# A nanobody against a thioredoxin family protein

The target was a thioredoxin family protein from Thermodesulfobacteriota, and the sequence used may represent a single domain of it.

Target sequence: MKIEVLGSGCKKCEELYENTKTALFELQKDIILEKISDVNYIAKMGVFMTPALVINGNVVSVGKSLSKDEIKTKILEYSKNE

Starting nanobody (VHH, 122 residues): QVQLVESGGGLVQAGGSLRLSCAASGLTISRNIMGWFRQAPGKEREFVAAITSSGGTNYADSVKGRFTISRDNSKNTQYLQMNSLKPEDTAVYYCAALYRRSSGSYDYTTYWGQGTQVTVSS

Modelled complex:
Amino acid sequence: MKIEVLGSGCKKCEELYENTKTALFELQKDIILEKISDVNYIAKMGVFMTPALVINGNVVSVGKSLSKDEIKTKILEYSKNE
Amino acid sequence: QVQLVESGGGLVQAGGSLRLSCAASGLTISRNIMGWFRQAPGKEREFVAAITSSGGTNYADSVKGRFTISRDNSKNTQYLQMNSLKPEDTAVYYCAALYRRSSGSYDYTTYWGQGTQVTVSS
């Protein structure tokens, strides 16, 4: 499973990143969690408002900081037994 | 090299209290998500409590209001205060830290302590 947090330098961006780390810790998941600030990559993913959460290539949230519980739910929802 | 060493486990009667300690070396607890997990015989290891680098805390529903996670950064040690203990709290308790393998990578892994037994008798 690959998880990416898209966005840089904003309060919501940092909150989303930290909440994602917390969610993964609680789920006992050893996965690659990436923090992406490259604006070309972000645009290529079709993201027009940061932060964004991407799970296995799927953009699951745009423009908001999800709580760690919401992120846990998204992780479980988008886990296709991978 | 990262080491997490738990202490403070033991046998206690229901309604009693214990305080677990986890001394860390090879990482700075204030810069990492730290937490506690537990595993009862025949069950999957489960989340108990966490404290983030900013000091935010999270608890499993089964322990909210009874357990308190804290830390002493000067001793590089985290604590789990367990009050109103129930037989259902009987488990091996593990200290855990979310650790970044390298500064140039967002590759995270969980380091685990050896575990300390907590037994709550009815």

Residues are numbered sequentially along each chain, with no antibody numbering scheme. All structures and effects on binding were computed, and none was tested by experiment.

The site ran from a target helix bearing K21, T22, F25 and E26, through a loop containing Q28 and D30, into a strand containing L33 and E34. The nanobody's I33, A50, A96 and L98 gathered around target F25. Its framework met the loop, and CDR3 lay against the strand. Each step made substitutions in the parent, meaning the best nanobody so far, and was judged against it.

## CDR2 and the strand-facing part of CDR3

In step 1, S53G with T110S was predicted to weaken the complex. S53 in CDR2 had no stable contact with the target, while T110 in CDR3 made a backbone hydrogen bond to target D30. The variant could not be placed reliably. Glycine adds flexibility and serine lacks threonine's methyl group, so the loops may have loosened, but the contacts did not explain the loss.

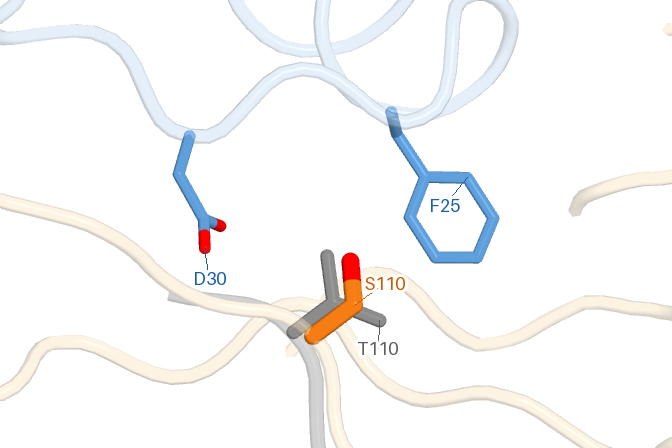
T110S near target F25 and D30, with the old side chain in gray, the new one in orange and target residues in blue. These views use one predicted model apiece and draw its polar contacts as dashes; a bond that most other predictions lack is treated as absent in the text.

Step 2 paired S53R with Y106W, a change modelled as strongly affinity-reducing. Y106 in CDR3 had rested against target Y17, L33, E34 and K35, with a backbone hydrogen bond to L33. No dependable binding mode emerged. The larger indole may have disturbed that pairing, though the arginine could also have been responsible.

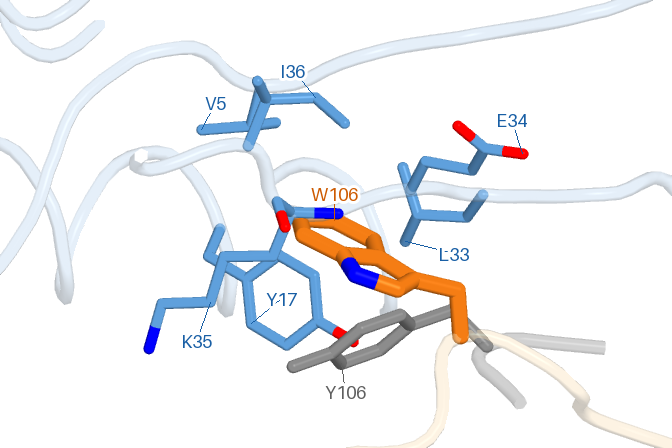
Y106W laid onto the parent's pose, near target Y17, L33, E34 and K35.

Versus the parent, the N58Y variant of step 3 was predicted to be the stronger binder. Asparagine at this CDR2 position had touched only target K68, whereas tyrosine reached T22 as well. Its ring plausibly offered a broad surface for both the lysine's aliphatic chain and the threonine's methyl group. N58Y was carried forward.

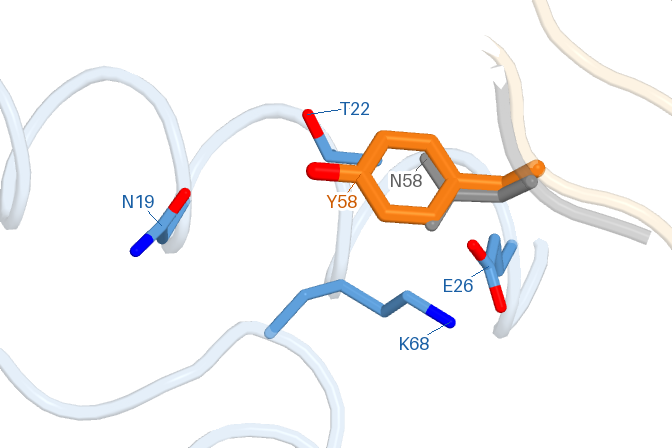
N58Y beside target N19, T22, E26 and K68.

The step 4 variant, I33Q with Y106E, showed far poorer predicted binding. I33 in CDR1 had contacted target K21, T22 and F25, and Y106 had lain along the target strand. The variant's position was uncertain. Glutamine brought a polar group to a largely nonpolar contact, and glutamate put a negative charge near target E34. Either could have been costly.

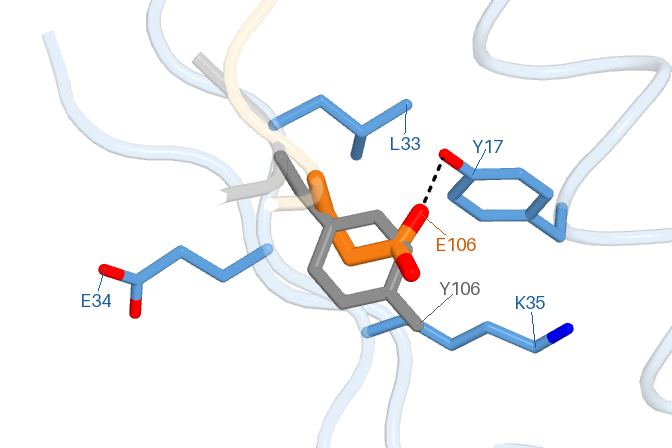
Y106E beside target Y17, L33, E34 and K35.

In step 5, Y58R was expected to weaken the complex greatly. The tyrosine's contacts with target T22 and K68 gave way to a model with no trustworthy placement. A flexible, positively charged side chain was probably a poor substitute for a ring lying against a lysine.

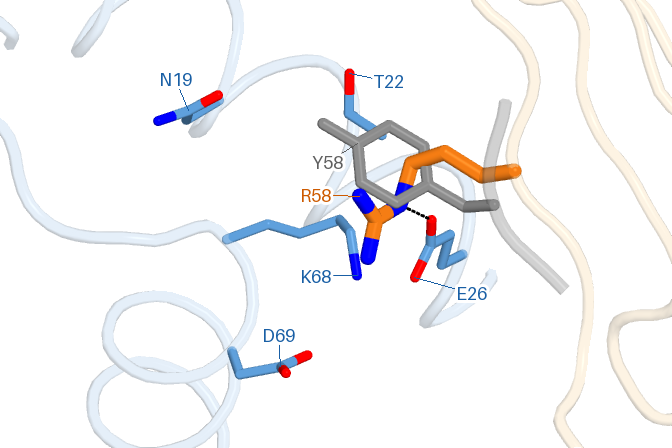
Y58R near target N19, T22, E26, K68 and D69.

## The target helix and its flanks

A96F, in step 6, was computed to be a strongly affinity-reducing change. A96, at the base of CDR3, had sat directly against target F25, and the variant found no reliable pose. The likely reason was crowding, since a second phenyl ring would compete for space that alanine had left to the target.

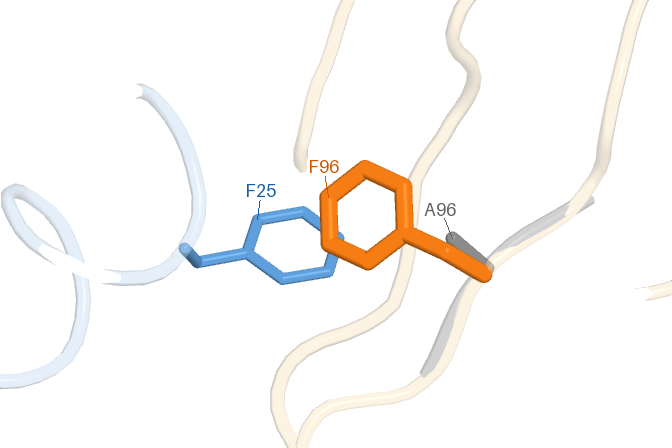
A96F laid onto the parent's pose, next to target F25.

The step 7 variant, I33L with D107E, was predicted to bind about as well as the parent. Leucine kept the contacts with target T22 and F25 but lost K21. In CDR3, D107 had only grazed target I31 and I32, while the longer glutamate settled against I32. Both substitutions preserved side-chain chemistry, and their effects may have been small or offsetting. Neither was kept.

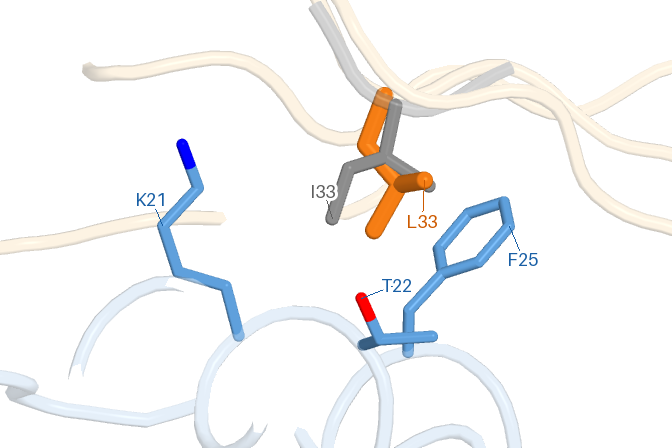
I33L beside target K21, T22 and F25.

In step 8, the Y58I variant showed poorer modelled binding. Isoleucine still touched target K68 but no longer reached T22. Hydrophobicity alone was apparently not enough here, and the length and flat face of tyrosine seemed to matter.

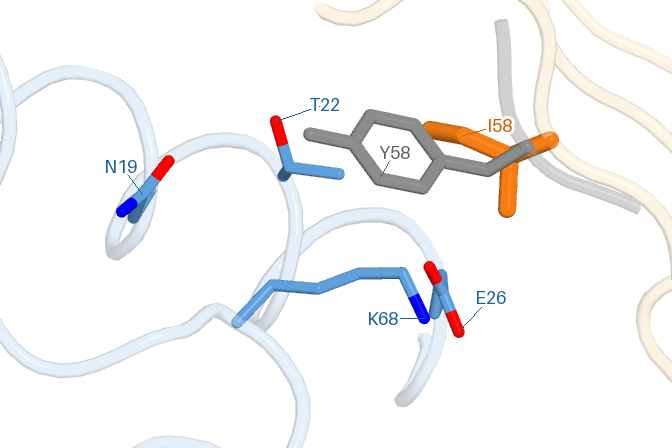
Y58I near target N19, T22, E26 and K68.

Step 9 combined R101K and Y108F in CDR3 and was expected to weaken the complex considerably. In the parent, R101 formed a salt bridge with target D30. Y108 hydrogen-bonded to target Y17, touched K21 and L33, and paired its backbone with I31. The variant could not be positioned with confidence. Lysine keeps the charge but lacks arginine's forked hydrogen-bonding group, and phenylalanine lacks the hydroxyl, so two polar interactions were at risk together.

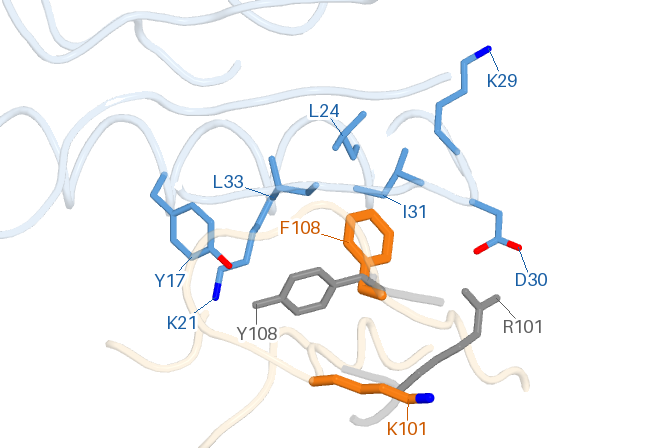
Y108F and R101K laid onto the parent's pose, near target Y17, K21, D30, I31 and L33.

G56D with Y58N, in step 10, was a predicted affinity-reducing change. Neither glycine nor aspartate at CDR2 position 56 held a lasting target contact. Restoring asparagine at 58 kept target K68 and gave up T22. That reversal of step 3 could account for the result, although a cost from G56D was not excluded.

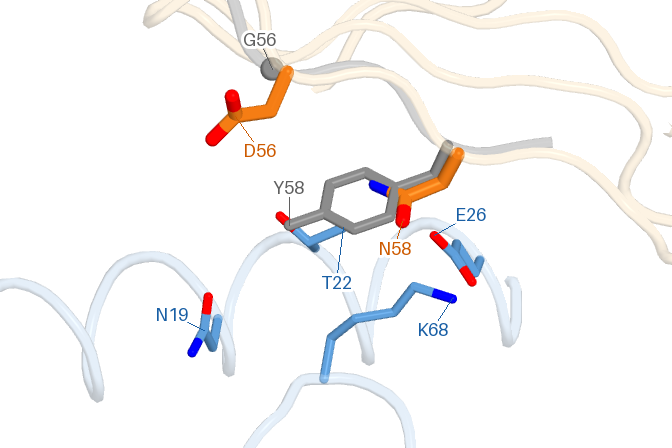
Y58N and G56D near target N19, T22, E26 and K68.

Versus the parent, the I33Q and Y108F variant of step 11 was predicted to be much the weaker binder. The substitutions put at risk both I33's hold on the target helix and Y108's hydrogen bond to target Y17, and no credible pose resulted. Each had appeared in an earlier unfavorable pair, but neither was tried alone, so the blame could not be assigned.

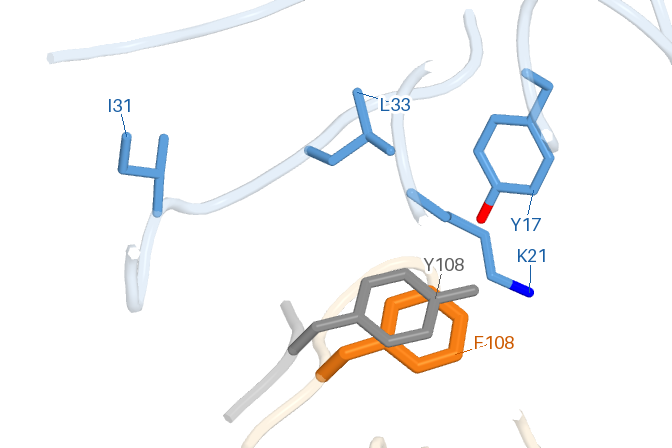
Y108F beside target Y17, K21, I31 and L33.

The step 12 variant, L98F with D107W, showed better predicted binding. Leucine at CDR3 position 98 had touched target K21 and F25, and phenylalanine added L24. Where D107 had only brushed the strand, tryptophan lay against target D30 and I32 and hydrogen-bonded to D30. Elsewhere, the nanobody's S53 gained a hydrogen bond to target E18, and its T110 met F25. The rings probably covered more nonpolar surface, and removing an acid near target D30 may have helped. Their shares could not be separated, and both were carried forward.

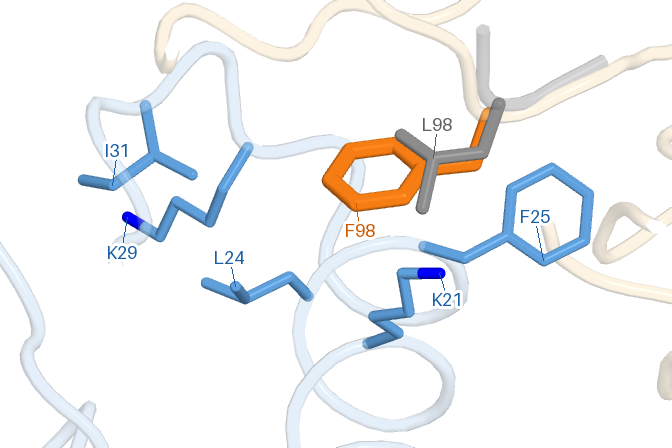
L98F among target K21, L24, F25, K29 and I31.

In step 13, I33P with F98L was expected to weaken the complex. Both positions had contacted target K21 and F25, but the nanobody now adopted a different pose. Its P33 met target V39, N40 and A43, and its L98 met V39, I42 and F48. Leucine at 98 had been compatible with the original site in earlier parents, which cast suspicion on the proline and its constrained backbone without isolating it.

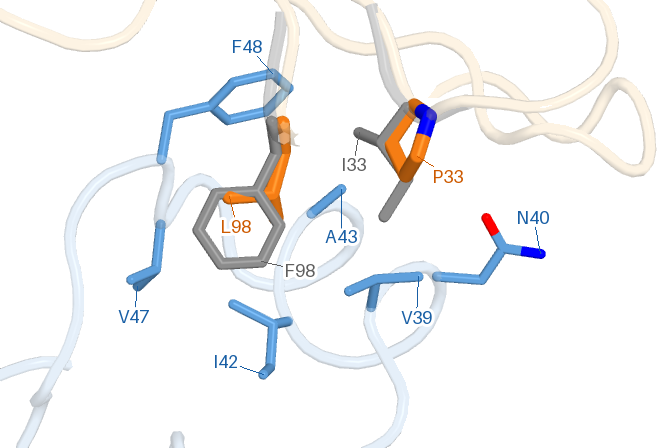
F98L and I33P near target V39, N40, I42, A43, V47 and F48, with the old binder laid onto the new pose.

## Polar contacts along the helix and the CDR3 edge

T52Q, in step 14, was modelled as an affinity-enhancing change. Threonine at this CDR2 position had made only glancing contact with target T22. Glutamine hydrogen-bonded to both N19 and T22, presumably because its longer side chain brought an amide, able to donate and accept, within reach of the helix. T52Q joined the parent.

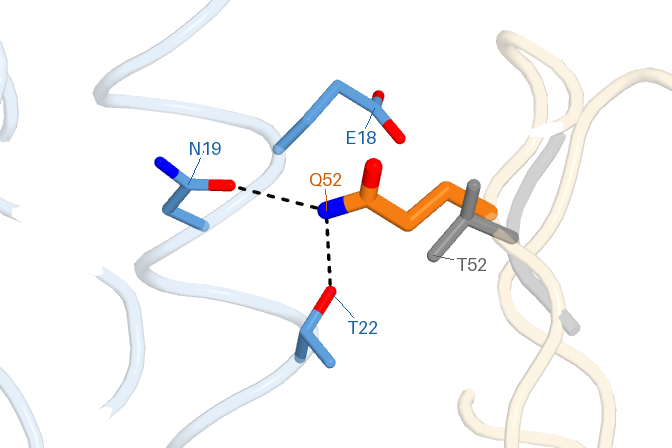
T52Q beside target E18, N19 and T22.

Versus that parent, the Y58N and Y108R variant of step 15 was predicted to be a far weaker binder. The local contacts hardly explained this. N58 touched target T22 and K68 as tyrosine had, and R108 kept the backbone bond to target I31 and the contact with L33. However, the hydrogen bonds from Q52 to target N19 and from W107 to target D30 disappeared, suggesting a subtle shift across the interface.

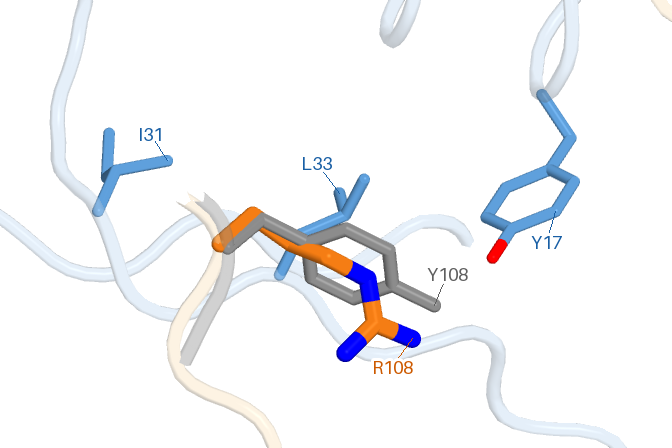
Y108R beside target Y17, I31 and L33.

In step 16, the variant with Y108M and T110N showed better computed binding. Methionine preserved the backbone pairing with target I31 but lost the contact with L33. Asparagine stayed against target F25, as threonine had, and added a hydrogen bond to its backbone. New contacts also formed from the nanobody's F37 to target E26, F47 to F25, and T109 to D30. The pair may have let the nanobody settle closer around the end of the helix. Neither substitution could be credited alone, and both were kept.

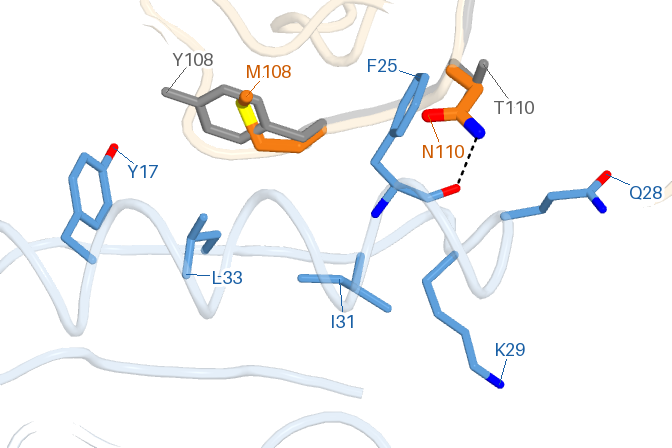
Y108M and T110N near target Y17, F25, Q28, K29, I31 and L33.

## The resulting complex

The step 16 design was the best overall, carrying T52Q, N58Y, L98F, D107W, Y108M and T110N. It was predicted to bind far better than the starting nanobody, with a confidently modelled interface.

Final sequence: QVQLVESGGGLVQAGGSLRLSCAASGLTISRNIMGWFRQAPGKEREFVAAIQSSGGTYYADSVKGRFTISRDNSKNTQYLQMNSLKPEDTAVYYCAAFYRRSSGSYWMTNYWGQGTQVTVSS

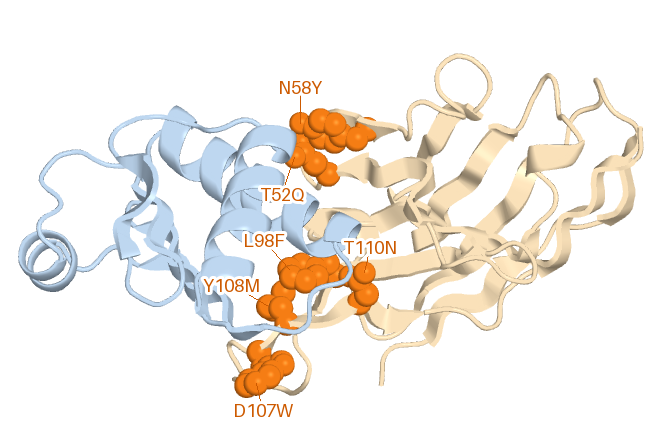
The whole final complex, with the target in pale blue, the binder in pale orange and side chains that differ from the start as orange spheres.

## What this target wants from a binder

The predictions favored a mostly nonpolar pocket around target F25, built from the nanobody's I33, F37, F47, A50, A96 and F98. Position 96 was best left small, position 33 suited an aliphatic side chain, and position 98 accommodated a ring reaching target L24. At the rim, the models favored tyrosine at 58 against target T22 and K68, and glutamine at 52 bonding to N19 and T22. The nanobody's S53 and N110 added hydrogen bonds to target E18 and the F25 backbone.

Along the target loop and strand, the favored design held Q28 with R45 and W112, paired D30 with R101, and covered D30 to I32 with W107. The nanobody's Y106 and M108 bonded backbone to backbone with target L33 and I31, and position 108 did not require an aromatic ring.

The clearest things to avoid, according to the predictions, were bulk at 96 and arginine or isoleucine in place of Y58. Glutamine or proline at 33, lysine at 101, tryptophan or glutamate at 106, and phenylalanine or arginine at 108 also appeared in disfavored designs, but only alongside other substitutions, so those cautions were less certain.